Mutating a minibinder against a winged helix-turn-helix protein

The target, a winged helix-turn-helix domain-containing protein from Sulfolobaceae: MFPSRKKRTEFDIEHDILSACKSGIRKTALMYKANLSYELAKKYISRLLRRGFISFDGTLYYTTESGLKRLEDLEEFQKKRSEFEAICEKLRSASRDMPEEDTTKKEGHRFFGRTMEKKGRHT

The starting binder: GYRDRRRRREKYREFFDDFRRYAMELIEENARRNPELAKEIKEKAEYLLFKLEQDIDILFDDDDD

Computed backbone of the complex, before any changes:
């Protein structure tokens, strides 16, 4: 089970920061554009500075040359992740719309879902 | 640190393993009706999962904190 798309992974946060810093950006504008809380900004801006993916000139943050290459890698990862998720959604939709082989009875609890989830199992 | 990076990488690999199982179950559910389409989709899904795992290794290799 892949993490929720609404909650960003650490790589999504890196992507958003690197993308926002391409043309130079002030910290407060960066936090707004990359949707950063104070704690996320503190953690990830320092991490990206330390790794040399962004630089700070005293006023603006800029994505460096190595940061642009990192951004390309992050975008390829996001693209492949999205393609795989789309495949799974297509299959899930096809399963819901598939006619049952036994069309005379619709009592299979796998097709109707269960009224309660099983805990401690992930297969 | 390298231990934190290793822990985060292992977490992602666990997610990929769970995700692989989920995807394979969906493919198997569809295989009876359209076995050739299910085979094609399975091959594409396995390829994408393999590439995603490689991308994670690359992304964590650049993170030497």
């Amino acid at each position: 089970m892949f993490p929720s798309r609404k909650k960003r992974t650490e790589f999504d946060i890196e992507h958003d920061i690197l993308s926002a810093c391409k043309s130079g950006i002030r910290k407060t504008a960066l936090m707004y554009k990359a949707n950063l809380s104070y704690e996320l900004a503190k953690k990830y801006i320092s991490r990206l500075l330390r790794r040399g993916f962004i630089s700070f000139d005293g006023t603006l943050y800029y994505t460096t040359e190595s940061g642009l290459k990192r951004l390309e890698d992050l975008e390829e990862f996001q693209k492949k992740r999205s393609e795989f998720e789309a495949i799974c959604e297509k299959l899930r939709s096809a399963s819901r719309d598939m006619p049952e082989e036994d069309t005379t009875k619709k009592e299979g609890h796998r097709f109707f879902g269960r009224t309660m989830e099983k805990k401690g199992r992930h297969t | 640190g390298y231990r934190d990076r290793r822990r985060r990488r292992e977490k992602y690999r666990e997610f990929f393993d769970d995700f692989r199982r989920y995807a394979m179950e969906l493919i198997e559910e569809n295989a009876r009706r359209n076995p050739e389409l299910a085979k094609e989709i399975k091959e594409k899904a396995e390829y994408l999962l393999f590439k995603l795992e490689q991308d994670i290794d690359i992304l964590f290799d650049d993170d030497d904190d």

The binder's two helices lay along a hydrophobic strip formed by target Phe11, Phe77, Phe84, Ile87 and Leu91, with charged residues at its edges. All structures and outcomes here were computed, and no binding was measured. Each candidate was compared with the parent, the best design so far.

The first candidate had glutamine in place of Asn30, which hydrogen-bonded to target Ser95 and the Leu91 backbone, and leucine in place of Lys44, which touched target Ile87. It ranked far worse. No reliable binding arrangement was predicted, leaving the cause unclear.

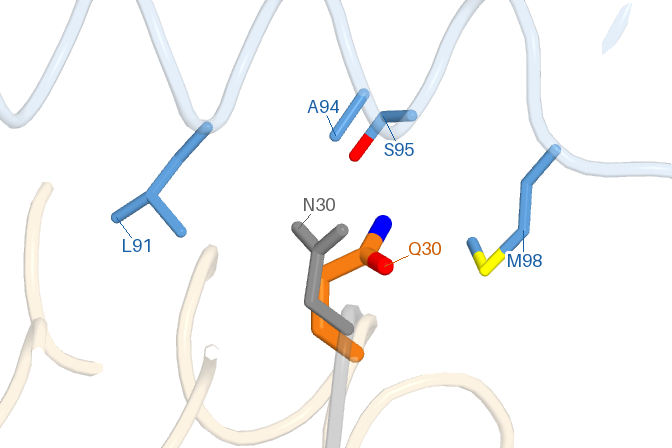
Glutamine in place of Asn30, overlaid on the parent's pose near target Leu91 and Ser95, with old side chains gray, new ones orange and target residues blue. Dashes in these pictures mark polar contacts in a single prediction; only those that persist from model to model count as bonds in the text.

Next came lysine in place of Arg8, a salt-bridge partner of target Glu10, and histidine in place of Arg33, which touched target Met98. The ranking held level. Both interactions survived, suggesting that neither required arginine specifically.

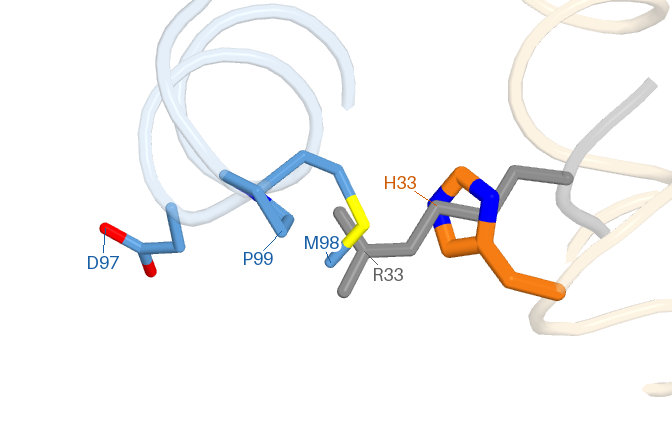
Histidine in place of Arg33, near target Asp97, Met98 and Pro99.

Another candidate carried isoleucine in place of Phe15, which had no consistent target contact, and alanine in place of Leu26, which met target Cys88, Leu91 and Arg92. It ranked about the same. Ile15 stayed clear of the target and Ala26 kept only Leu91, so leucine's extra reach seemed dispensable.

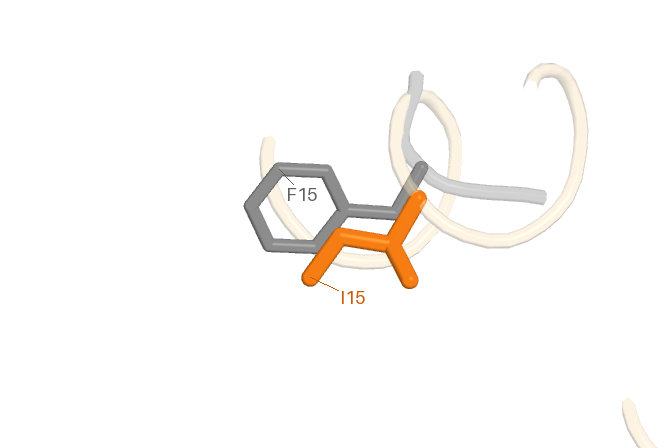
Isoleucine in place of Phe15, with the parent overlaid on the new pose and no target residue close enough to show.

Phenylalanine in place of Tyr12, which rested on target Phe11, was paired with isoleucine in place of Ala45, which faced target Phe84. This candidate ranked better and became the parent. Phe12 added target Thr9 and Ile45 added target Ile87, although binder Tyr22 lost a hydrogen bond to target Arg92. Fuller hydrophobic packing probably helped, but neither mutation could be credited separately.

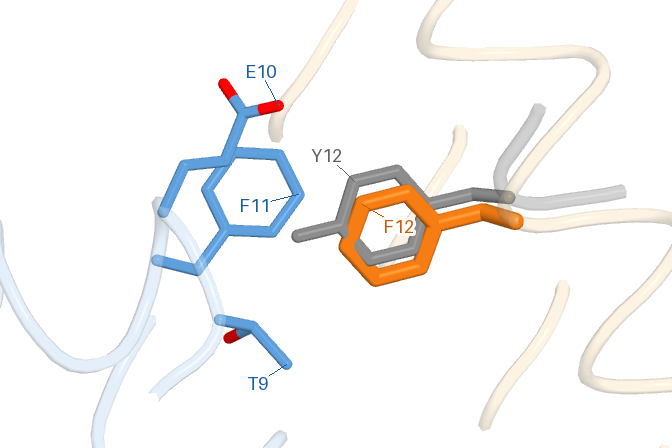
Phenylalanine in place of Tyr12, beside target Thr9, Glu10 and Phe11.

Glutamate was then tried in place of Asp63, a loop residue salt-bridged to target Arg51 and Arg70. The result ranked better and was carried forward. Glu63 kept the Arg51 bridge and lay against that residue but lost Arg70, while binder Phe12, Phe15 and Phe16 gained contact with target Phe112. The longer side chain may have allowed a better overall fit.

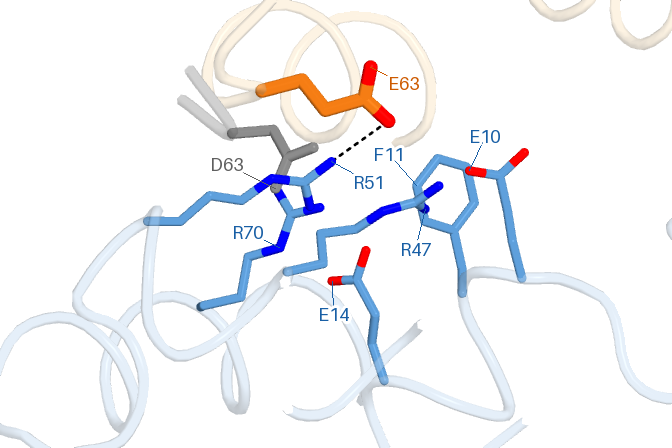
Glutamate in place of Asp63, among target Glu10, Glu14, Arg51 and Arg70.

The next candidate had methionine in place of Leu26, still against target Cys88, Leu91 and Arg92, and tyrosine in place of Leu52, which sat among target Phe77, Lys80 and Arg81. It ranked far worse, with no dependable model of the complex. A rigid, bulky ring may have crowded position 52, though methionine could have contributed.

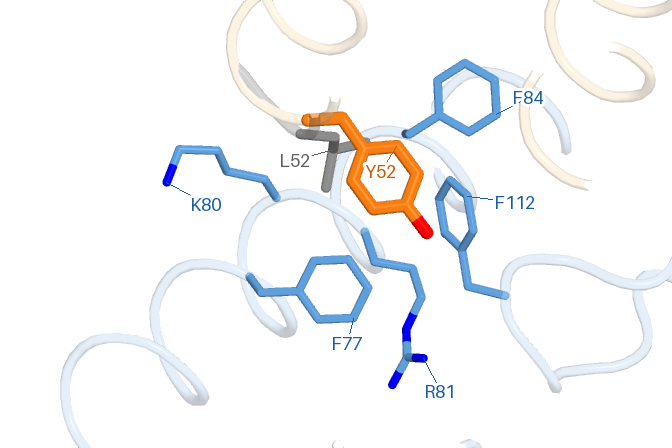
Tyrosine in place of Leu52, overlaid on the parent's pose near target Phe77, Lys80, Arg81 and Phe84.

Lysine went in place of both Arg32, which made no lasting target contact, and Glu63, the partner of target Arg51. The pair ranked worse. Neither lysine engaged the target, and reversing the charge beside an arginine was the likelier cause.

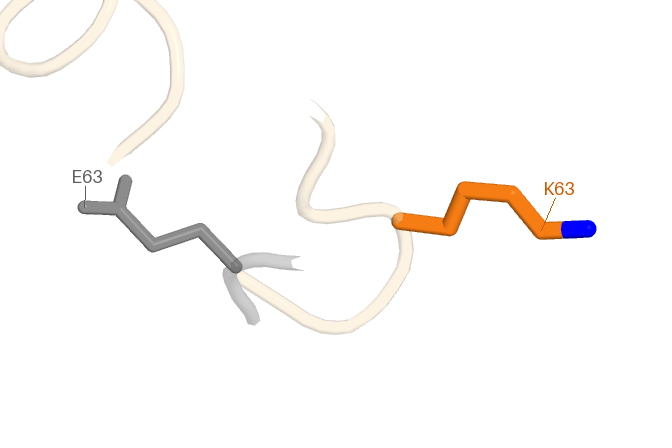
Lysine in place of Glu63, with the parent overlaid on the new pose and no target residue close enough to show.

Leucine in place of Ile58, which only grazed target Asp73, left the ranking essentially unchanged. Leu58 made fuller contact with Asp73, but a hydrocarbon presumably gained little against a carboxylate.

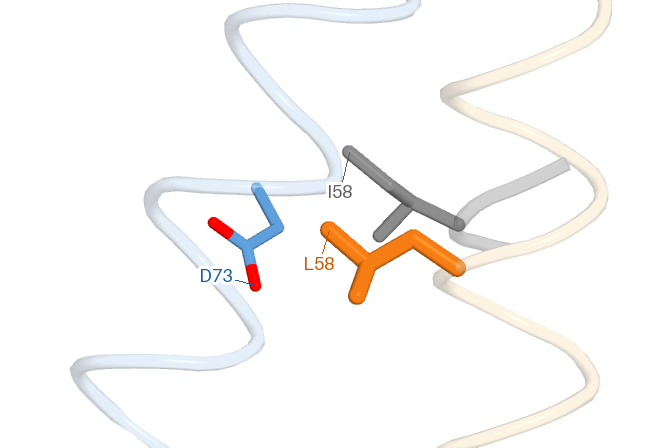
Leucine in place of Ile58, beside target Asp73.

One candidate combined leucine in place of Phe19, which contacted target Phe84, Phe111 and Phe112, with phenylalanine in place of Leu26, by target Cys88, Leu91 and Arg92. It ranked far worse. The binder shifted, Phe26 lost Cys88, and Leu19 traded Phe111 and Phe112 for target Phe2. Binder Phe12, Phe15 and Phe16 also left Phe112, so a disrupted aromatic cluster was a plausible cause.

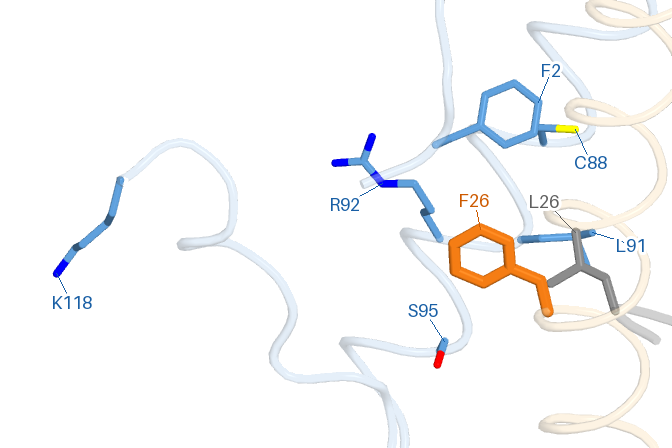
Phenylalanine in place of Leu26, near target Cys88, Leu91 and Arg92.

Methionine in place of Leu52, between target Phe77, Lys80 and Arg81, came with proline in place of Asp64, which had no regular target partner. Together they ranked better, giving a new parent. Met52 also reached target Phe84, and Pro64 settled against target Arg51. A flexible chain may have filled the hydrophobic strip better, or proline may have steadied the tail.

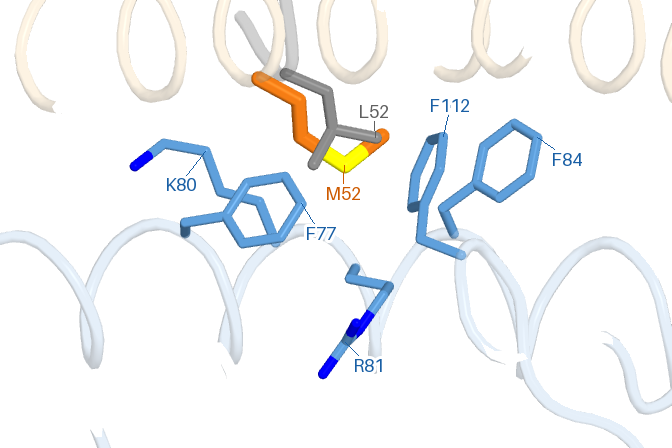
Methionine in place of Leu52, among target Phe77, Lys80, Arg81 and Phe84.

A further candidate had leucine in place of Ala23, which faced target Phe84, and glutamate in place of the binder's Lys51, which lay against target Lys80. It ranked far worse. Yet Glu51 formed a salt bridge with Lys80, and Leu23 added target Cys88. Binder Leu26 lost Cys88, hinting at crowding, but the contacts did not clearly explain the drop.

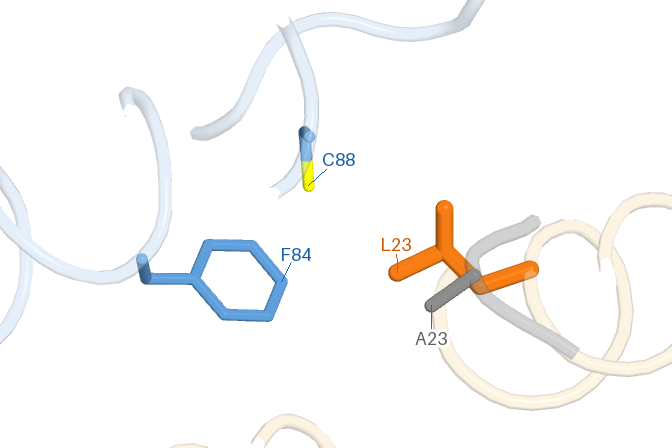
Leucine in place of Ala23, beside target Phe84 and Cys88.

Leucine was next put in place of both Asn30, hydrogen-bonded to the target's Leu91 backbone, and Asp55, which touched target Phe77 and salt-bridged to Lys80. The candidate ranked level with the parent. Leu30 still touched Leu91, and Leu55 met target Glu76 and Phe77. Nonpolar contact may have compensated for the lost polar bonds.

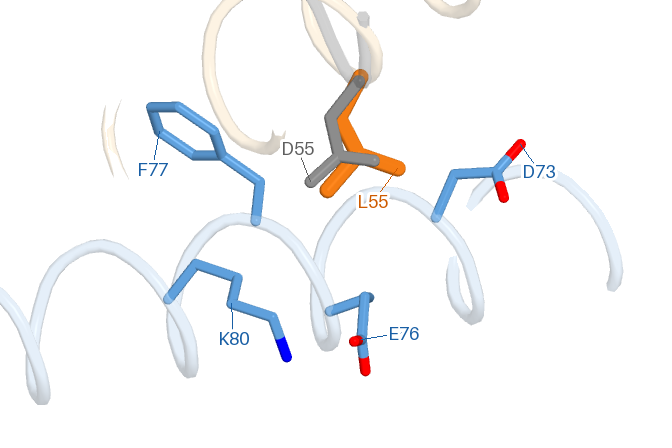
Leucine in place of Asp55, near target Glu76, Phe77 and Lys80.

Isoleucine in place of Phe12, which covered target Thr9, Glu10 and Phe11, was joined by asparagine in place of Asp55, the partner of target Lys80. This combination ranked far worse. Ile12 scarcely reached Phe11, while Asn55 met target Glu76 and Phe77 without the salt bridge. Since the previous candidate had tolerated losing that bridge, the missing ring was the stronger suspect.

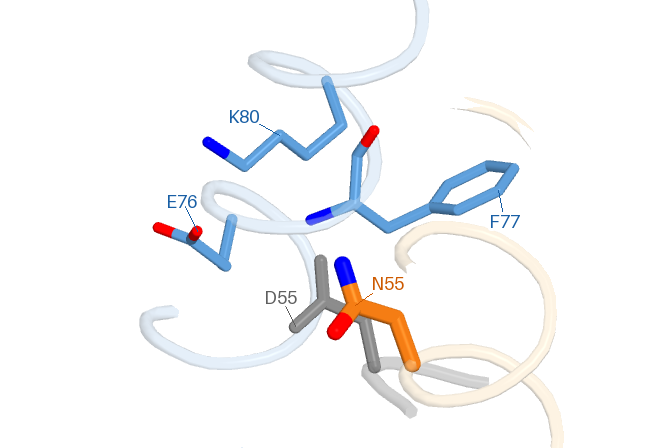
Asparagine in place of Asp55, near target Glu76, Phe77 and Lys80.

With glycine in place of Arg8, which paired with target Glu10 while lying near target Arg47 and Arg51, the design ranked worse. Gly8 made no sustained contact. The lost salt bridge, which lysine had preserved, probably mattered, and glycine may also have loosened the helix.

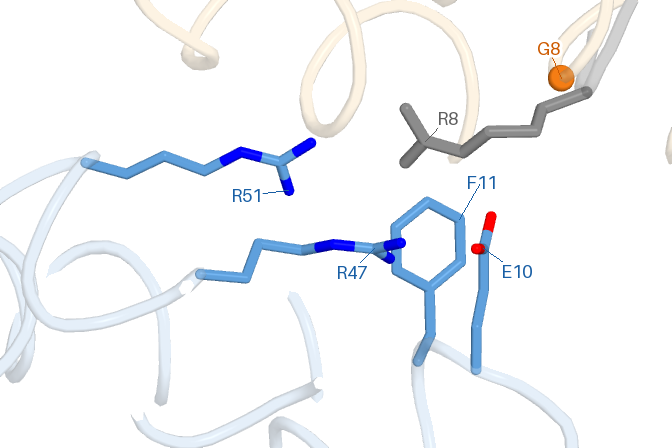
Glycine in place of Arg8, near target Glu10, Arg47 and Arg51.

Another candidate placed glutamate in place of Ile56, which touched target Phe11 and Phe77, and tyrosine in place of Leu59, nestled among target Phe11, Arg70, Asp73 and Leu74. It ranked far worse and yielded no trustworthy placement of the binder. Burying a charge against aromatic rings or overfilling the neighboring pocket could each have been responsible.

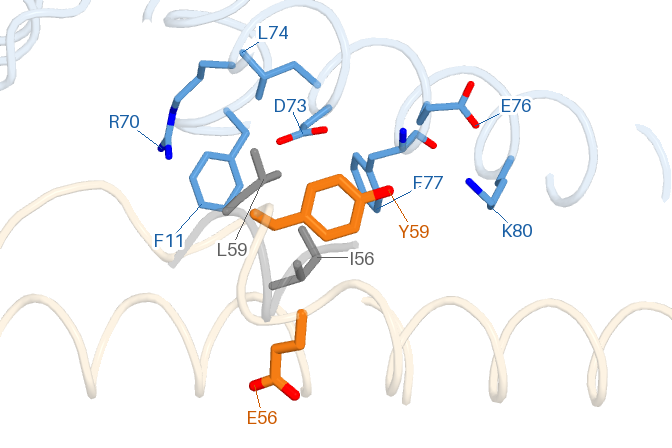
Glutamate in place of Ile56 and tyrosine in place of Leu59, overlaid on the parent's pose near target Phe11, Leu74 and Phe77.

Glutamine in place of Leu48, which lay across target Lys80, Glu83 and Phe84, ranked far worse. Gln48 hydrogen-bonded to Glu83 but gave up the packing, and the binder moved, breaking hydrogen bonds to target Ser95 and the Leu91 backbone. The new polar bond apparently could not replace hydrophobic cover over Phe84.

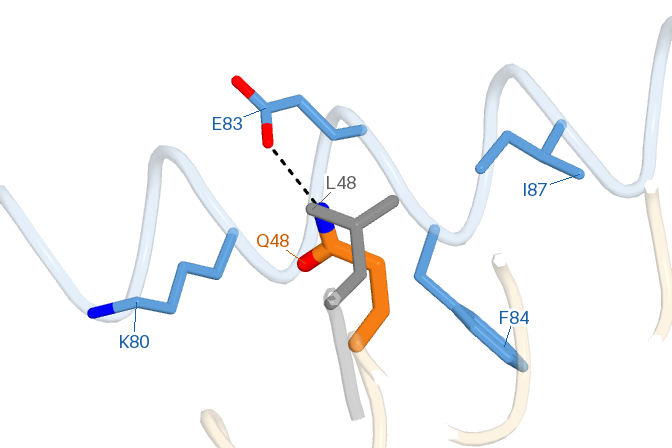
Glutamine in place of Leu48, near target Lys80, Glu83, Phe84 and Ile87.

The best design overall carried Phe12, Ile45, Met52, Glu63 and Pro64, and ranked far better than the start, with a confidently predicted interface: GYRDRRRRREKFREFFDDFRRYAMELIEENARRNPELAKEIKEKIEYLLFKMEQDIDILFDDEPD

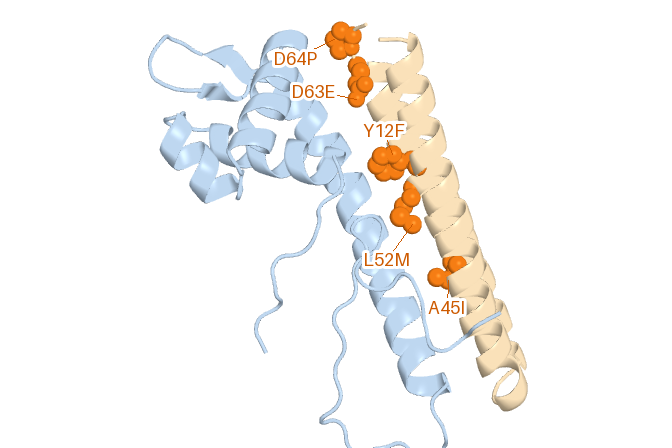
The final complex, with the target pale blue, the binder pale orange and side chains that differ from the start as orange spheres.

The predictions favored hydrophobic cover along the target's strip from Phe11 through Phe84 to Leu91, supplied by binder Ile45, Leu48, Met52, Ile56 and Leu59, with Leu48 the most directly tested. They also favored aromatic rings at binder position 12, against target Phe11, and position 19, against target Phe84, Phe111 and Phe112. At the edge, they preferred a positive residue at binder position 8 for target Glu10 and glutamate at 63 for target Arg51. Binder positions 30, 33, 55 and 58 tolerated some change.

The mutations to avoid were a polar side chain at binder position 48 and glycine at 8. Paired mutations also cast suspicion on lysine at 63, a charge at 56, and added bulk at 23, 26, 52 or 59. A new salt bridge or hydrogen bond did not by itself guarantee better predicted binding.